Substitutions in a minibinder against TnpA

The target was bacterial TnpA: MAILINLLTALLFHCSPNPFIAVRVLGLRQGGISEETQNDSCEKILAPTEWKLLWVKLEGKPLPSQTPTLKWACLKLAKLGRWYDSKRTGRPGWVVMWDGWFRLQDMVEGYLVMKSLDQEI

The starting binder was: SMLTAMRVMRILVRALIRYDDIEEAMEYVLNNMNEEQRKLFNGVVDFVKENYPGVKTKEEVIEVFESSDDPVFDLGPPIAYLVVVIAQQ

Modelled complex:
């Protein structure tokens, strides 16, 4: 098991500037569902651009005065991944967390592309 | 590369979203990787074949997951199970 994890990490994330991307997704889910950590700032895991894009997409409101929590980030990332909590557990599954993560990174990439185009004009 | 690894992970996740049936998910994965992605993924599959030949069921995958302390183990059981099923082929 540890060897499978290490191989997947080495093959899927080894060349990453942030070799702990999978730990970030784990940290969002586990940190968001734990009573000990759920009220911590989401900036413990997410960059400001990431949580701000997530907020604007899902809340549709002006940015809050206080940085949202890990619980908020966990639940909203899952919702971006099209999670529906039919069993009312409050605990998103791994697949929807990863799907939400990829959708968020696509939003960040789109933002950076548009920013680059505006600078060229 | 990190981009290739993320693309491979994205394909695995998409397969599990689209298909409840694990064999259909497997077919999606195998039909939707380009050459670079397939090469990287085949290394993972070969590693699983060599090092986990006895792990075949969803329950066995879950037990292997739960016994790990490795903080970098982050695919989650459903994704790992799909890889294991592909490795049995």
């Amino acid at each position: 098991m540890a060897i499978l994890i290490n191989l997947l990490t080495a093959l899927l994330f080894h060349c990453s500037p942030n070799p702990f991307i999978a730990v970030r997704v784990l940290g969002l889910r586990q940190g968001g569902i734990s009573e000990e950590t759920q009220n911590d700032s989401c900036e413990k895991i997410l960059a400001p651009t990431e949580w701000k894009l997530l907020w604007v997409k899902l809340e549709g409101k002006p940015l809050p005065s206080q940085t949202p929590t890990l619980k908020w980030a966990c639940l909203k990332l899952a919702k971006l991944g099209r999670w529906y909590d039919s069993k009312r557990t409050g605990r998103p599954g791994w697949v929807v967390m990863w799907d939400g993560w990829f959708r968020l990174q696509d939003m960040v990439e789109g933002y950076l592309v548009m920013k680059s185009l505006d600078q060229e004009i | 590369s990190m981009l290739t690894a993320m693309r491979v992970m994205r394909i695995l996740v998409r397969a599990l979203i689209r298909y409840d049936d694990i064999e259909e998910a497997m077919e999606y994965v195998l039909n939707n990787m380009n050459e670079e992605q397939r090469k990287l993924f085949n290394g993972v599959v070969d590693f699983v074949k060599e090092n986990y030949p006895g792990v075949k069921t969803k329950e066995e995958v879950i037990e292997v997951f739960e016994s790990s302390d490795d903080p970098v183990f982050d695919l989650g059981p459903p994704i790992a199970y799909l890889v294991v099923v592909i490795a049995q082929q």

All structures and binding effects here are predictions from computer-modelled interfaces, not measurements.

The first candidate, L16F, ranked worse than the start, which remained the incumbent. L16, on the binder's first helix, had rested against target V95, and with phenylalanine there the binder could not be placed reliably. An aromatic ring may need more room than this spot allows.

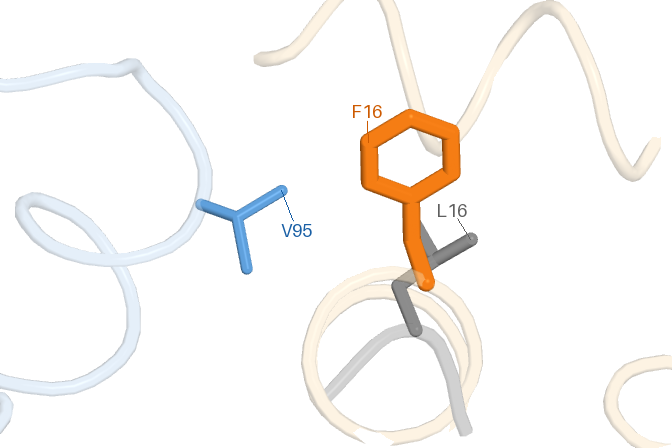
L16F overlaid on the incumbent's pose near target V95, with the old side chain gray, the new one orange and target residues blue. In every panel, a dashed line is a polar contact in that particular model; the discussion ignores those that don't recur across predictions.

With P78Y, the modelled interface deteriorated. Binder P78, in helix 6, had also leaned on target V95, and the variant gave no convincing complex. Tyrosine adds bulk and removes proline's backbone constraint, either of which could have mattered.

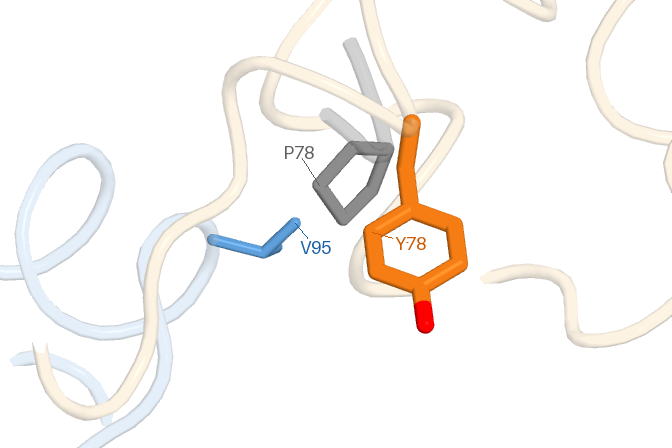
P78Y overlaid on the incumbent's pose beside target V95.

V72L+D74A+L75Y, all in helix 5, ranked about level with the incumbent and was not kept. Binder V72 had touched target V23 and made a backbone hydrogen bond to target T9, whereas leucine only grazed target F13. Alanine at 74 preserved the contact with target L26, and tyrosine at 75 traded target L8 and L12 for A22. The binder shifted, perhaps finding a different but comparable fit.

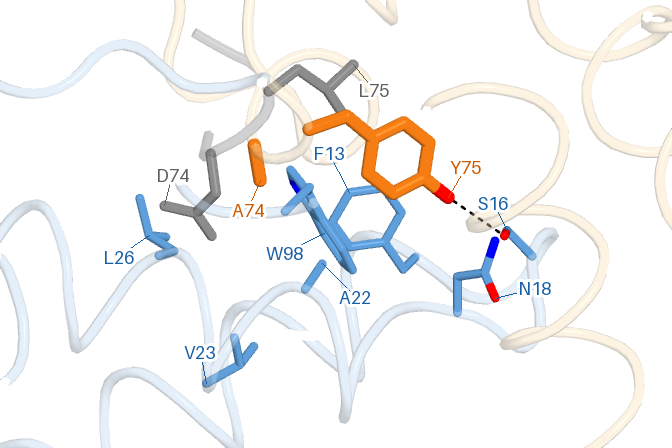
L75Y and D74A, with target residues including F13, A22, V23 and L26.

F65Y+V72E+D74K ranked worse. Binder F65 had no consistent partner, while V72 and D74 had lain against target V23 and L26, respectively. Putting glutamate beside a nonpolar valine may have been costly, but no dependable complex emerged, and the three effects could not be separated.

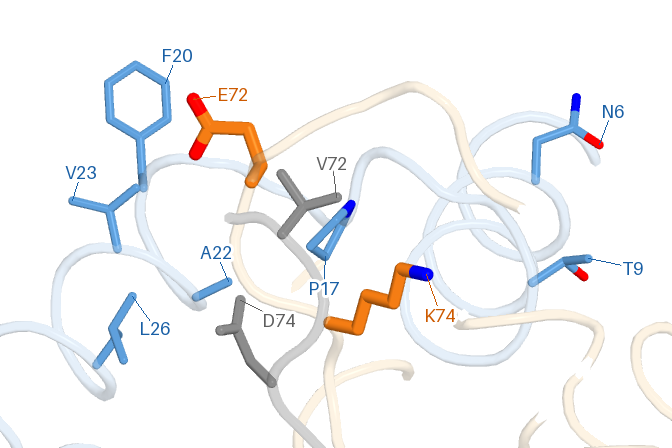
V72E and D74K, with target residues including T9, V23 and L26.

The modelled interface also deteriorated with F47Q+V48A+F65L. Of the original residues, only F47 in helix 3 had a steady contact, with target L4. Each substitution removed hydrophobic bulk, so the variant's uncertain placement might reflect looser packing within the binder as well as at the interface.

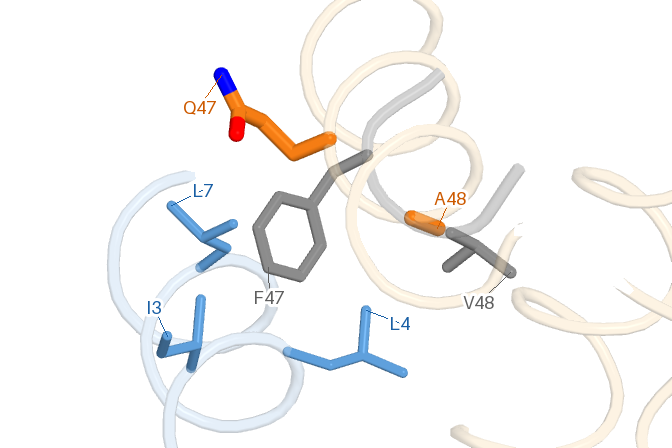
F47Q and V48A, with target I3, L4 and L7.

G76I ranked below the incumbent. This loop glycine had just brushed target W94, and the isoleucine variant found no clear binding position. A branched side chain could crowd the tryptophan or disfavor a backbone turn that glycine makes easily.

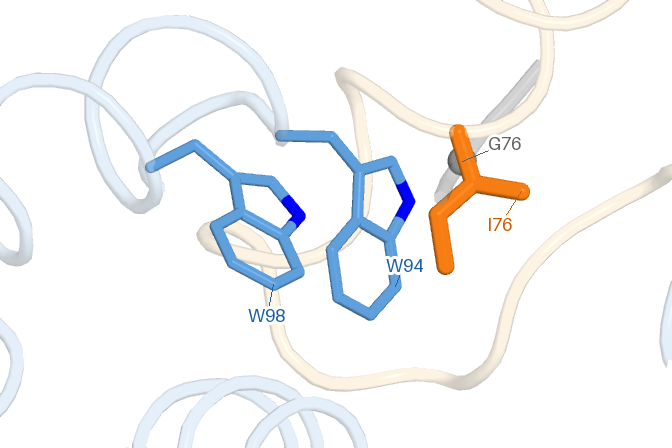
G76I overlaid on the incumbent's pose near target W94 and W98.

I17R+G43V+D74E ranked far better and became the incumbent. In helix 1, I17 had lain against target V95 and D99, offering only hydrocarbon to a carboxylate. Arginine kept the V95 contact, formed a salt bridge with D99 and hydrogen-bonded to the backbone of target G81. Its aliphatic stem and charged tip suit such a mixed surface. The binder shifted, with V43 and E74 only skimming target N6 and A22, respectively. Arginine was therefore the likeliest contributor, although it was never tested alone.

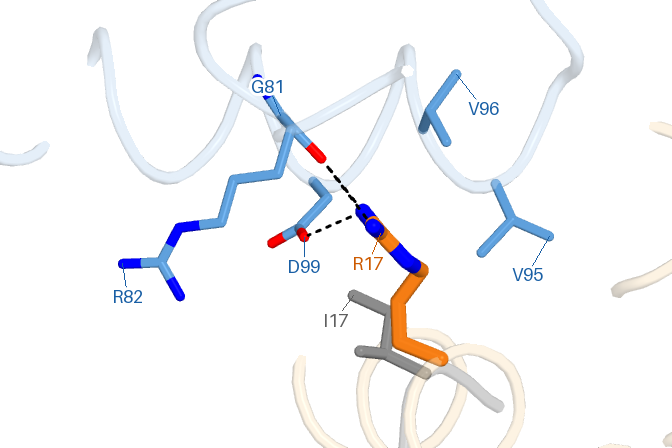
I17R, with target G81, R82, V95, V96 and D99.

With M2W+L12M+V13K, the modelled interface deteriorated sharply, leaving no reliable complex. Binder M2 had only grazed target L11, and binder L12 had no steady partner, but V13 had nestled against target W98, D99 and F102. A long, charged lysine may fit poorly beside those aromatic rings even with an aspartate nearby, though the other substitutions could have contributed.

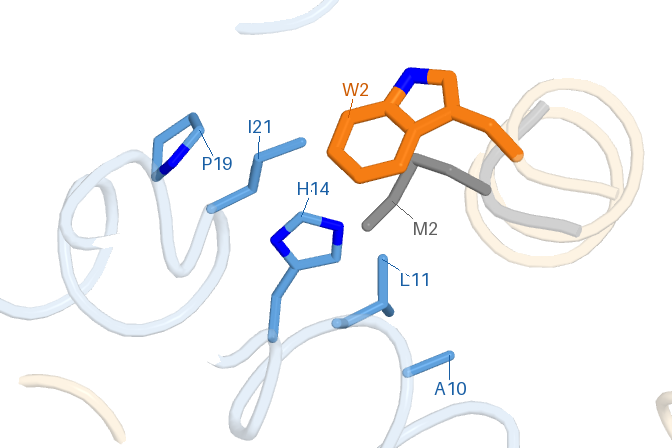
M2W overlaid on the incumbent's pose, with target residues including L11, H14 and I21.

P71E on its own ranked far worse. The proline, in helix 5, had sat against target L8, and the variant could not be positioned with confidence. Glutamate would probably lose water there without gaining a compensating charge, and removing proline may also have altered the local backbone.

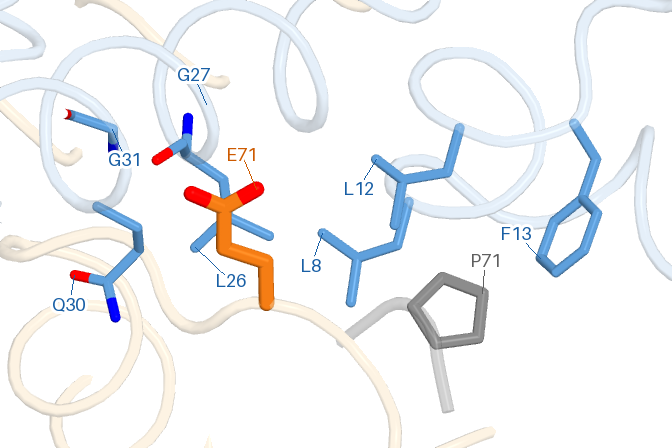
P71E overlaid on the incumbent's pose, with target residues including L8, L12, F13 and L26.

F47Y improved the modelled interface and was carried forward. Phenylalanine had by then been lying against target N6, yet tyrosine made no persistent target contact. The substitution kept the ring and added a hydroxyl, but the contacts did not explain the gain.

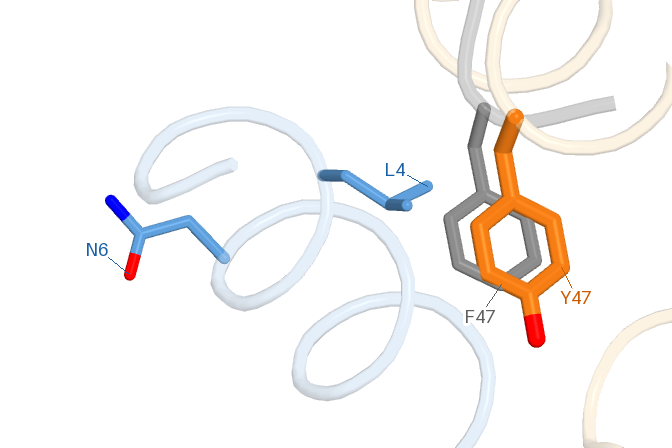
F47Y, with target L4 and N6.

At the same position, Y47V ranked far worse. Valine did reach target L7 and L11, and as the binder moved, its V44 met target L11 and its M2 exchanged target F13 for S16. Binder F65, however, lost its hold on target L26 and W94. The ring at 47 may have helped maintain an overall arrangement worth more than these new local contacts.

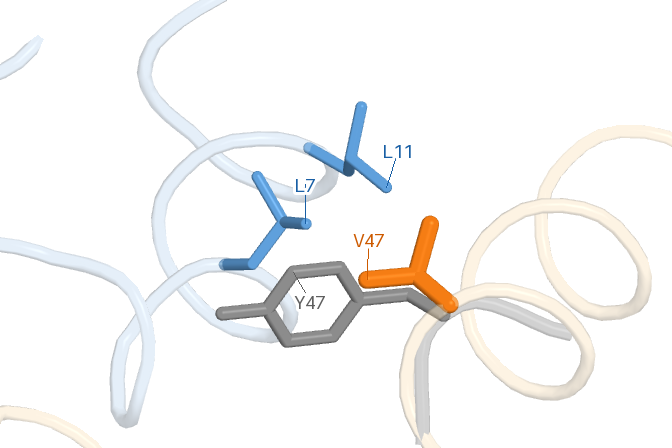
Y47V near target L7 and L11, with the old binder overlaid on the new pose.

I79Y caused a large deterioration in the modelled interface. The isoleucine, in helix 6, had pressed against target W98, and no trustworthy complex was obtained with tyrosine. The longer, rigid ring presumably could not be accommodated against that tryptophan.

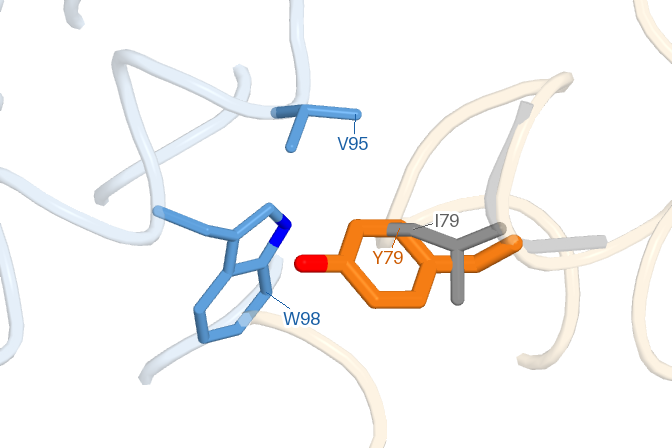
I79Y overlaid on the incumbent's pose near target V95 and W98.

M2A left the ranking essentially unchanged, and the incumbent kept its methionine. That side chain had contacted target F13, whereas alanine merely brushed target H14 and C15. Packing at this end of helix 1 appeared to add little to predicted binding.

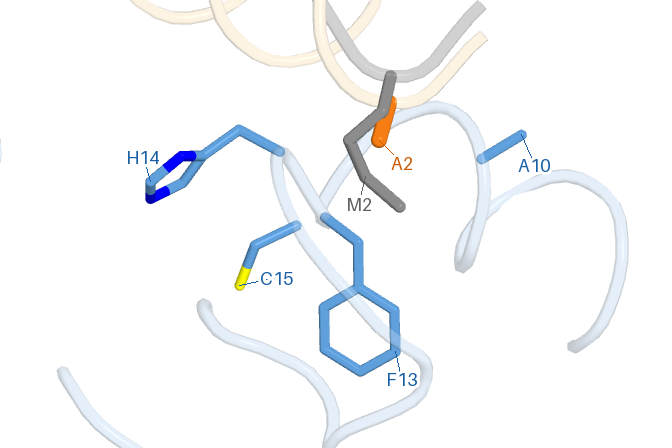
M2A, with target A10, F13, H14 and C15.

R10I+L40A+I79V ranked far worse and yielded no well-defined complex. Binder R10 had lain along target F102 while forming a salt bridge with target D106, a pairing isoleucine cannot make. Valine at 79 shortened the side chain facing target W98, and binder L40 had no steady target contact. Losing the salt bridge was a plausible cause, but no candidate isolated it.

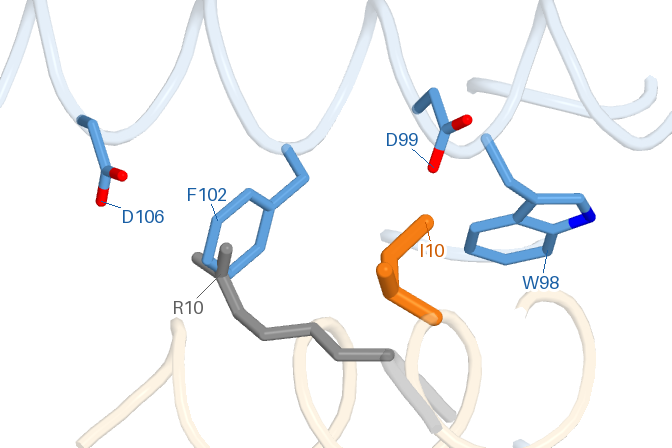
R10I, with target W98, D99, F102 and D106.

Under Y47F+E50H+P78N, the modelled interface deteriorated markedly. The restored phenylalanine met target I5, and position 50 had no regular partner before or after. Proline at 78 had contacted target W94 and V95, but the polar asparagine barely reached V95. The binder shifted, separating its M2 from target F13 and its F65 from target L26 and W94. Y47V had lost the same contacts, so removing tyrosine may have mattered alongside removing proline.

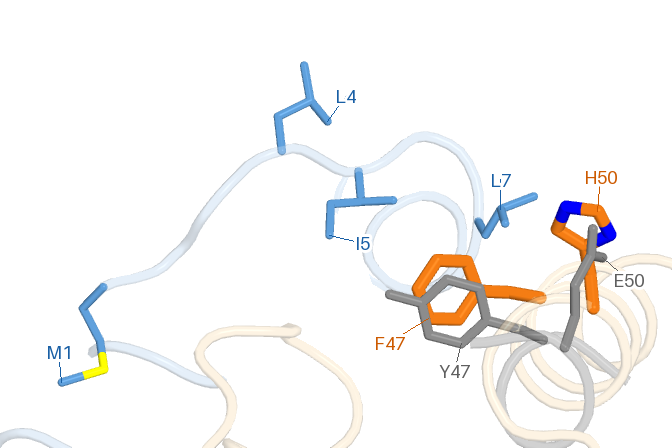
Y47F and E50H, with target M1, L4, I5 and L7.

V43G+E74K+L75I ranked better and replaced the incumbent. Isoleucine at 75 retained the backbone hydrogen bond to target W98 and added packing against target F13. As the binder shifted, its P71 also reached F13, while its M2 left that residue and its P78 left target V95. G43 only grazed target I5 and L8, as K74 did target A22 and L26. Better nonpolar coverage of F13 could explain the gain, though the substitutions were not separated. Lysine at 74 had also appeared in a losing candidate, so no charge preference was established there.

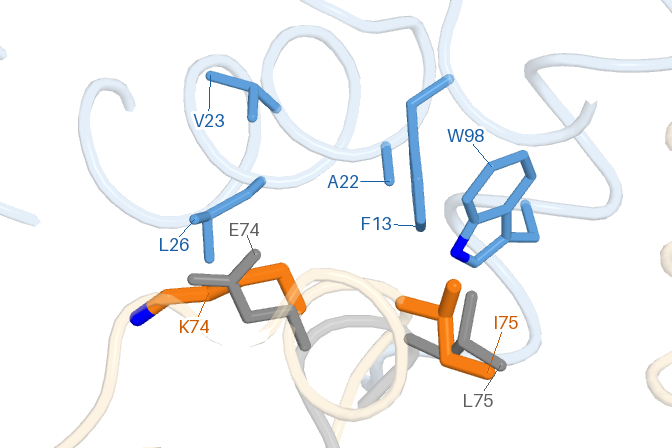
L75I and E74K, with target F13, A22, V23, L26 and W98.

That candidate was the best overall, ranking far better than the start, with a confidently predicted interface. It carried I17R+F47Y+D74K+L75I, position 43 having returned to glycine.

Its sequence was: SMLTAMRVMRILVRALRRYDDIEEAMEYVLNNMNEEQRKLFNGVVDYVKENYPGVKTKEEVIEVFESSDDPVFKIGPPIAYLVVVIAQQ

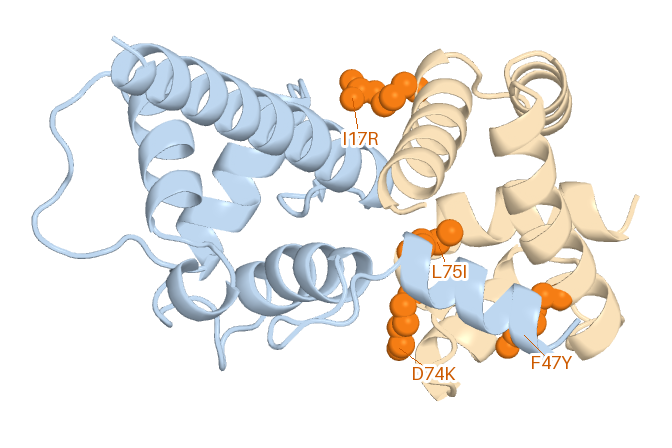
The whole final complex, with the target pale blue, the binder pale orange and side chains that differ from the start as orange spheres.

Taken together, the predictions favored a binder that covered TnpA's W94, V95, W98 and F102 with closely fitting nonpolar side chains and paired the neighboring acids with arginines. On binder helix 1, M9, V13 and L16 supplied the packing, while R10 reached target D106 and R17 reached target D99 and the G81 backbone. On helix 6, compact P77 and P78 met target W94, and I79 met target W98. Binder P71 and I75 covered target F13, and binder F65 spanned target L26 and W94. Tyrosine was the preferred residue among those tried at 47, where it finally lay against target I5, while positions 2 and 74 seemed more permissive.

The predictions disfavored aromatic rings at binder positions 16, 78 and 79, a branched residue in place of G76, glutamate at 71 and a small side chain at 47. Less certainly, because the evidence came from combined substitutions, they also argued against removing R10 or placing a charge at 13 or 72.